# A nanobody against a Campylobacter concisus winged helix-turn-helix domain-containing protein

Target sequence: MRKDDEVIYLGKKESQLLEILCKNSPHIVTYDEIDHRLYKNETLSQDRIRSLVREIRAKIPTICLKTVRGTGYKVE

Starting nanobody, numbered sequentially: QVQLVETGGGLVQPGGSLRLSCAASGFTLNILLIGWARQVPGKGLEWVSYINSGGTIIYQDSVKGRFTISRDNAKSTVYLQMNSLKPEDTAVYYCATLGINYPYYSAKYSWGQGTQVTVSS

The two are predicted to dock like this:
Amino acid sequence: MRKDDEVIYLGKKESQLLEILCKNSPHIVTYDEIDHRLYKNETLSQDRIRSLVREIRAKIPTICLKTVRGTGYKVE
Amino acid sequence: QVQLVETGGGLVQPGGSLRLSCAASGFTLNILLIGWARQVPGKGLEWVSYINSGGTIIYQDSVKGRFTISRDNAKSTVYLQMNSLKPEDTAVYYCATLGINYPYYSAKYSWGQGTQVTVSS
Repeated sequence: MRKDDEVIYLGKKESQLLEILCKNSPHIVTYDEIDHRLYKNETLSQDRIRSLVREIRAKIPTICLKTVRGTGYKVE
Repeated sequence: QVQLVETGGGLVQPGGSLRLSCAASGFTLNILLIGWARQVPGKGLEWVSYINSGGTIIYQDSVKGRFTISRDNAKSTVYLQMNSLKPEDTAVYYCATLGINYPYYSAKYSWGQGTQVTVSS
């Protein structure tokens, strides 16, 4: 880690998802709520959400982002 | 902008203890983690311990059992209690936060100016 590497660039949807999860921490945010807030009337696919979560975990490995199977996601 | 101020560094003998404090002020919305990193002479910057937004605490293996991080929710202050100090703990210790940098679609670390900890006979 170096101090000059202090900005981690995110996609728009990644940033939005992270904000939602952090504002609701430590409570679970359901798949349906994430779909509604991020993809309003565009998709119901959990695969898109899973891909965002995977990217966030890869970019910010220090984050405690948890999958709650069958329900949704939370930041602890 | 977040401002972080560290205090509590100093010179101590091996086996001794120090308590570092970090006071946070300024705009601190959407904080993902807060904690301590150190710059060891001749080496890079490494994480020592941090608390994520959900309250989970992480320690580097080399300090587990010797260092304890804690947070005072009322004062926006984070502490690092360092016990059983060793010469290899000698470093500049930085308080740091990671926060969401909306609307720039990024996360950003913010760092204090550092406090020197020296463990020497």

All structures here are modelled, so every effect on binding is a prediction rather than a measurement.

## CDR2 and the CDR3 strand

The first candidate carries G54->N and S106->V. Predicted target engagement is comparable to that of the starting design, which remains the parent. The pose shifts: binder N54 hydrogen bonds to the backbone of target S25, where G54 paired with target E76. Binder V106 rests on target Y9, as serine did.

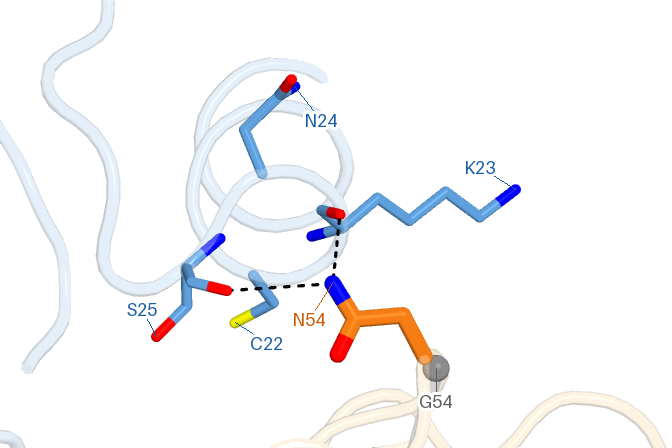
G54->N near target C22 to S25, with the old binder laid onto the new pose, the old residue gray, the new one orange and target residues blue. Only one of the repeated predictions is pictured each time, with dashes for its possible hydrogen bonds; the text follows the consensus of the predictions, so the two can differ.

Next to the parent, the N52->S and Y109->L variant is predicted to bind better, and both edits are kept. Binder position 52 lets go of target C64 and E76, while L109 retains the backbone bond to target E6. In a shifted pose, binder T56 reaches target S25 and P26, and binder L32 adds target E19. This reseating may explain the gain.

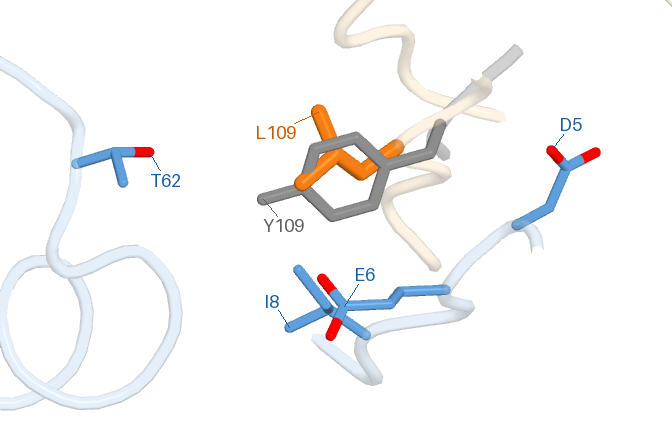
Y109->L beside target D5, E6, I8 and T62.

Once I100->L and S106->I are introduced, the modelled interaction strengthens, making this the parent. Binder position 100 loosens its hold on target S15 and L18, but I106 lies against target Y9, which serine only grazed. Covering that aromatic ring with a nonpolar side chain plausibly helps.

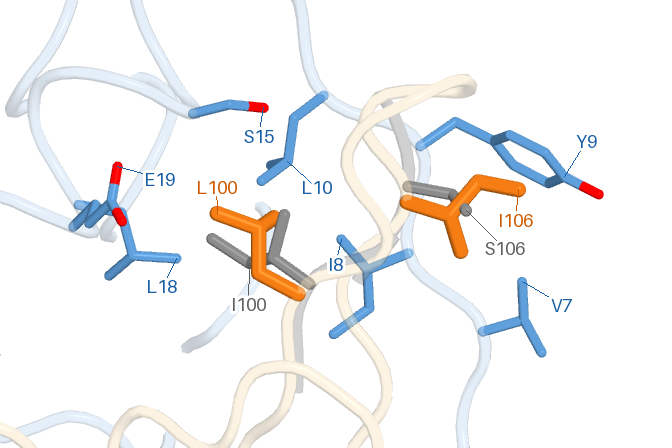
S106->I and I100->L with target Y9, S15, L18 and E19.

## Facing the target helix and P26 loop

I58->D and Y105->E make the nanobody bind far worse in the prediction, and the parent stays. No reliable pose emerges. In the parent, binder I58 covers target P26 and binder Y105 lies along target K12 and S15; carboxylates are probably poor substitutes for such packing.

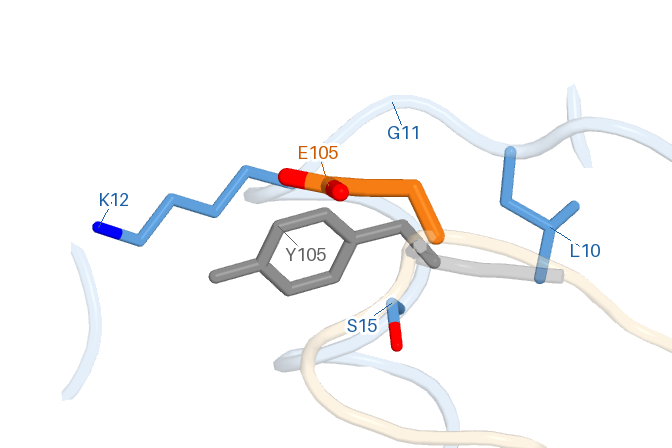
Y105->E near target L10, G11, K12 and S15.

For L33->F with S52->E, the computed verdict is a large loss, and both are dropped. Binder L33 and S52 sit by target C22 in the parent. Larger side chains might crowd that spot, though the candidate's placement is too uncertain to tell.

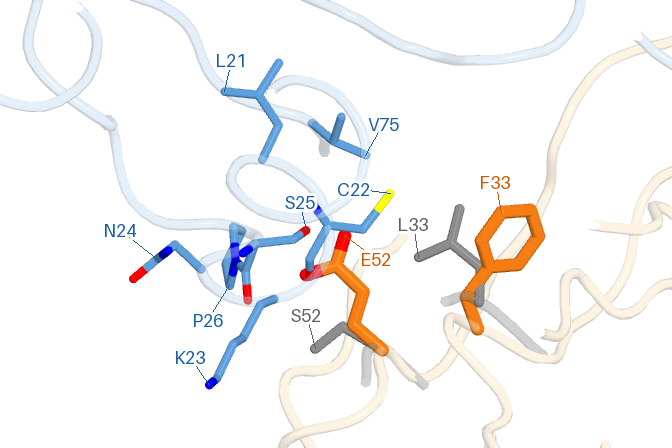
S52->E and L33->F laid onto the parent's pose, near target C22, K23 and S25.

With L98->A and L100->W, predicted engagement falls far below the parent's, and the model settles on no pose. Alanine would shorten binder position 98's reach toward target L18, while tryptophan adds bulk near target S15 and E19. Either could be responsible, and neither is kept.

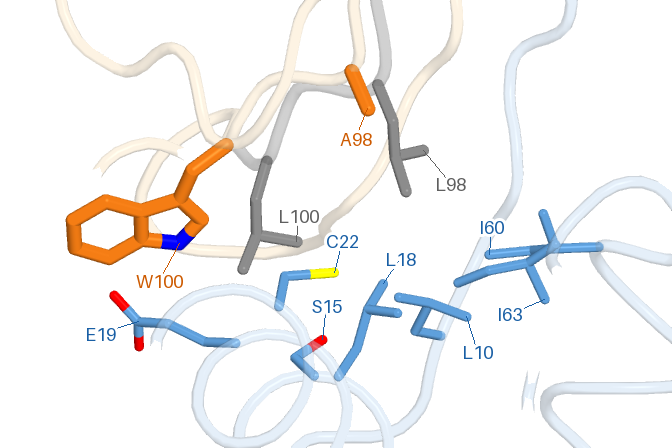
L100->W and L98->A laid onto the parent's pose, near target S15, L18 and E19.

The L32->S and Y105->F candidate is expected to bind much worse than the parent and is set aside. Its pose is unresolved. Binder L32 spans target L18, E19 and C22 in the parent, so a small polar replacement is a likely cost, although removing binder Y105's hydroxyl may also matter.

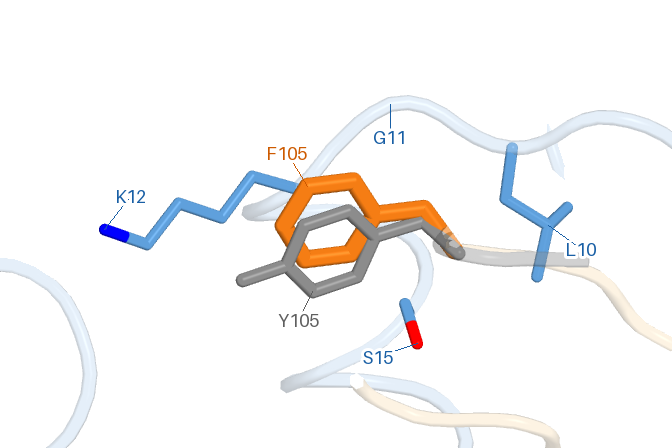
Y105->F beside target L10, K12 and S15.

## Along the target strand and its flanks

After Y105->L and K108->R, the predicted interaction persists about unaltered, so the parent stands. Binder L105 keeps the backbone bond to target L10 and contact with K12, suggesting that a ring is dispensable. Binder R108 lacks lysine's salt bridge to target D5, while binder Y102 picks up target S15 and Q16.

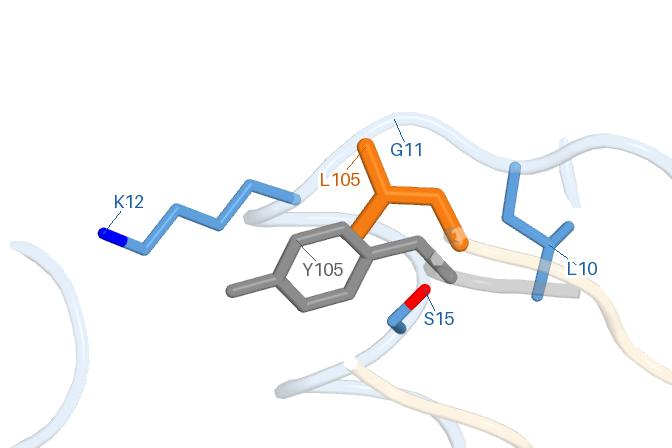
Y105->L with target L10, G11, K12 and S15.

I106->K and L109->A make modelled binding far worse and are discarded. The complex cannot be placed with confidence. Lysine puts a charge where binder I106 covers target Y9, and alanine removes most of the side chain that meets target E6 and I8, so both may erode packing along the strand.

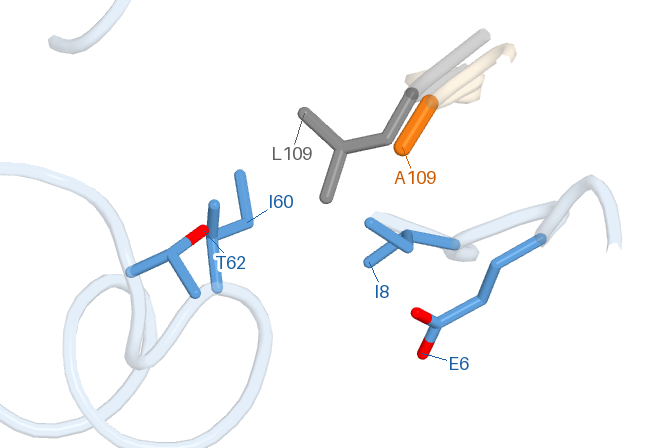
L109->A near target E6, I8, I60 and T62.

The verdict on S53->D with S110->R is a predicted loss, leaving the parent in place. Binder S53 only brushes target C22 and K23, as binder S110 does target D5. With no dependable new pose, these faint contacts do not explain the result.

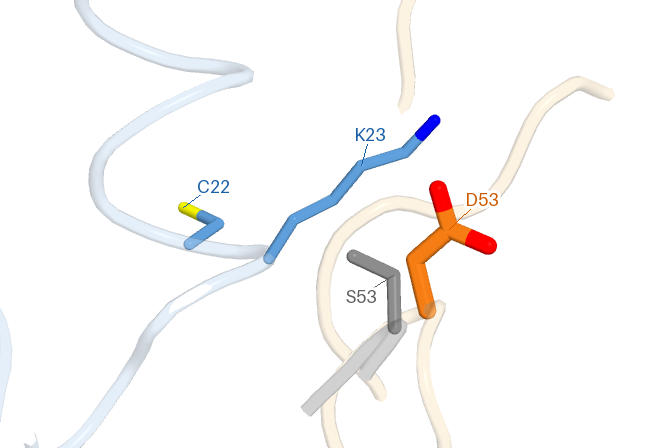
S53->D beside target C22 and K23.

With I58->V and K108->I, computed engagement improves, and this candidate becomes the parent. Binder V58 still covers target P26, and binder Q113 gains target R2. Binder position 108 gives up its salt bridge to target D5, so that charge pair appears unnecessary.

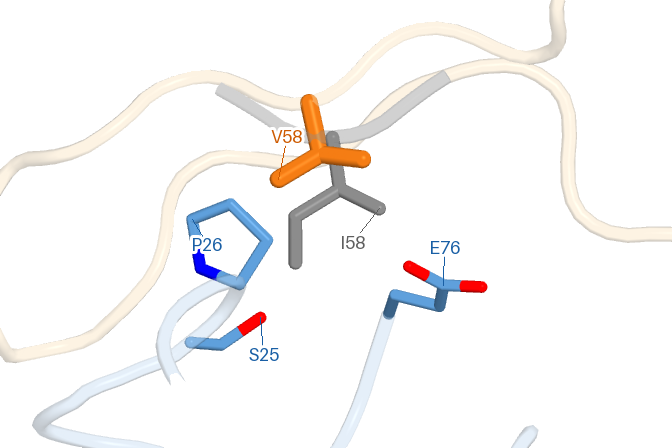
I58->V near target S25, P26 and E76.

Against this parent, the I106->S and I108->R variant is predicted to bind far worse and is dropped. Binder S106 still meets target Y9, and binder R108 forms a salt bridge with target D5. However, the pose moves, pulling binder L32 off target L18 and E19 and binder L33 off target C22. The bridge apparently cannot offset the lost helix packing.

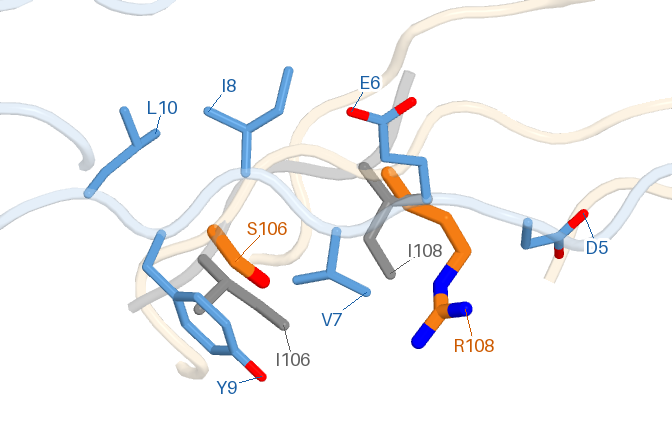
I106->S and I108->R along target D5 to L10.

## The CDR loops around the helix and strand

Once I57->L and Y102->S are in place, the modelled interaction strengthens, and both carry forward. Binder position 57 has no stable contact before or after, and position 102 loses its hydrogen bond to target E19. Packing against target L10 passes from binder A107 to Y105. These contacts offer no clear reason for the gain.

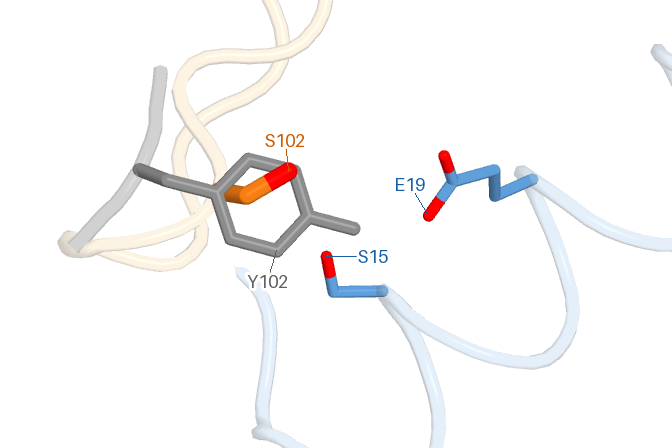
Y102->S beside target S15 and E19.

V58->I and L100->G make expected binding much worse, with no trustworthy pose, and the parent is retained. Glycine removes the binder side chain lying on target E19 and may loosen CDR3. Earlier parents accommodate isoleucine against target P26, but its return could contribute too.

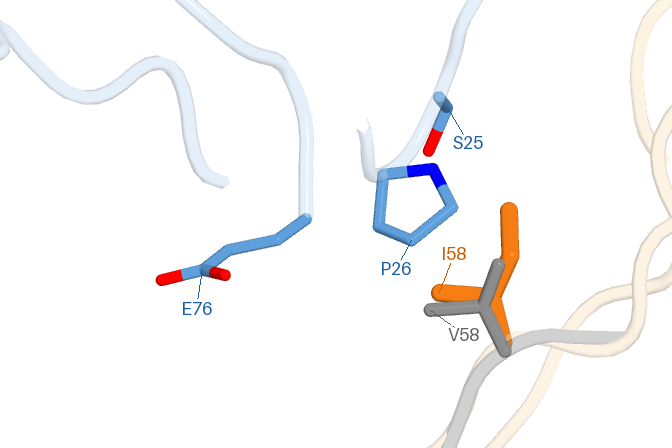
V58->I laid onto the parent's pose, near target S25, P26 and E76.

L32->P with I106->T comes out as a large predicted loss and is not kept. Binder P32 holds target C22 but loses L18 and E19, while binder T106 meets target V7 and Y9. As the pose shifts, binder N30 and L33 also lose their helix contacts, perhaps because proline reshapes CDR1.

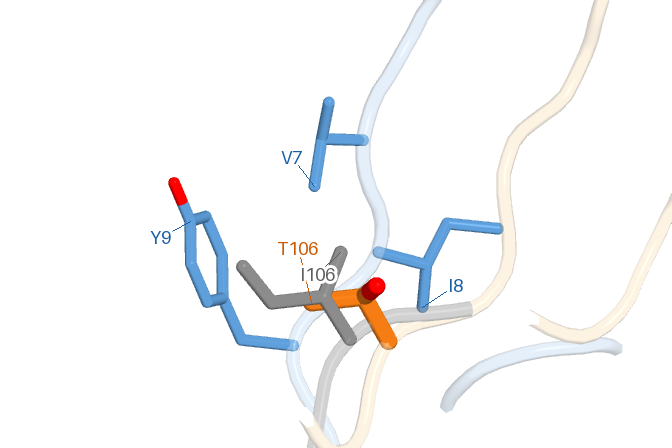
I106->T with target V7, I8 and Y9.

N101->D and P103->R leave computed engagement comparable to the parent's, so nothing is carried forward. Neither binder position touches the target steadily in either form, which probably explains why charges are tolerated.

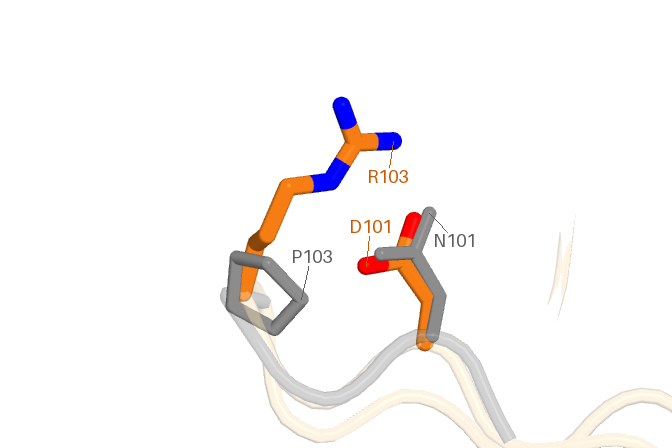
N101->D and P103->R, with no target residue close enough to draw.

Next to the parent, the G54->D and A107->M candidate is modelled to bind far worse and is discarded. Its placement is uncertain. In the parent, binder A107 nestles against target I8 and pairs with its backbone, so methionine may pry the strands apart. Aspartate near target K23 could also be at fault.

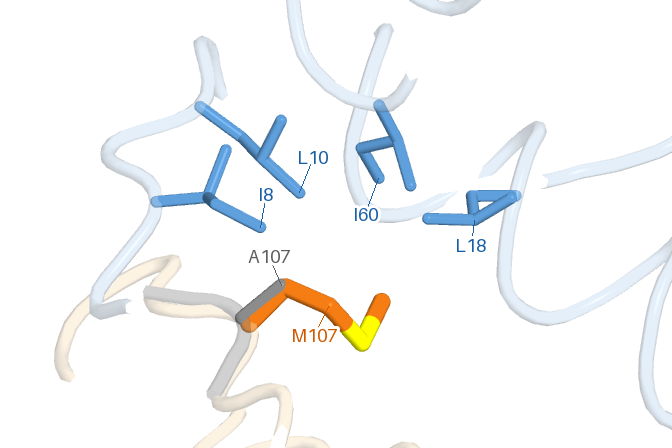
A107->M among target I8, L10, L18 and I60.

When V58->I and L109->I are introduced, the predicted interaction weakens, and the parent stays. Binder I58 touches target E76 as well as P26. Binder I109 keeps the backbone bond to target E6 but trades T62 for I8, while binder A107's packing moves from target I8 to L10. The rearranged strand may fit less well.

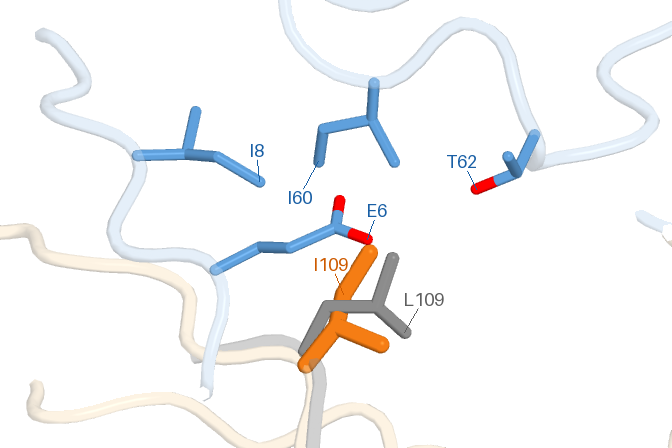
L109->I near target E6, I8, I60 and T62.

## The whole interface

The best design carries N52->S, I57->L, I58->V, I100->L, Y102->S, S106->I, K108->I and Y109->L. It is predicted to bind far better than the start, with moderate confidence in the modelled interface.

Final sequence: QVQLVETGGGLVQPGGSLRLSCAASGFTLNILLIGWARQVPGKGLEWVSYISSGGTLVYQDSVKGRFTISRDNAKSTVYLQMNSLKPEDTAVYYCATLGLNSPYYIAILSWGQGTQVTVSS

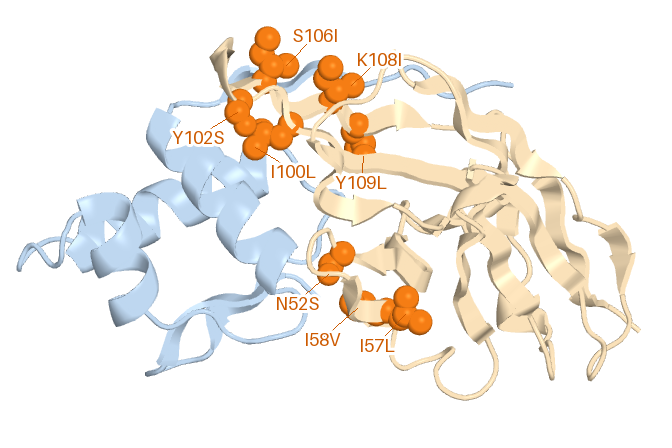
The final complex, with the target pale blue, the binder pale orange and side chains that differ from the start as orange spheres.

The predictions favor a binder whose CDR3 backbone pairs with the target strand, joining binder positions 105, 107 and 109 to target L10, I8 and E6. Because the edits come in pairs, individual side chain preferences are inferences. Along this stretch of the binder, they point to tyrosine or leucine at 105, isoleucine at 106 over target Y9, a small residue at 107 and leucine at 109.

They also favor aliphatic packing nearby, with binder L32, L33, L98 and L100 on the patch formed by target L18, E19 and C22, and binder T56 and V58 on target P26. Charges seem tolerated at binder 101 and 103, and a salt bridge to target D5 seems optional. The binder edits to avoid, on these predictions, are those that shrink the helix-facing leucines, add bulk at 33, 100 or 107, or put charge at 58, 105 or 106.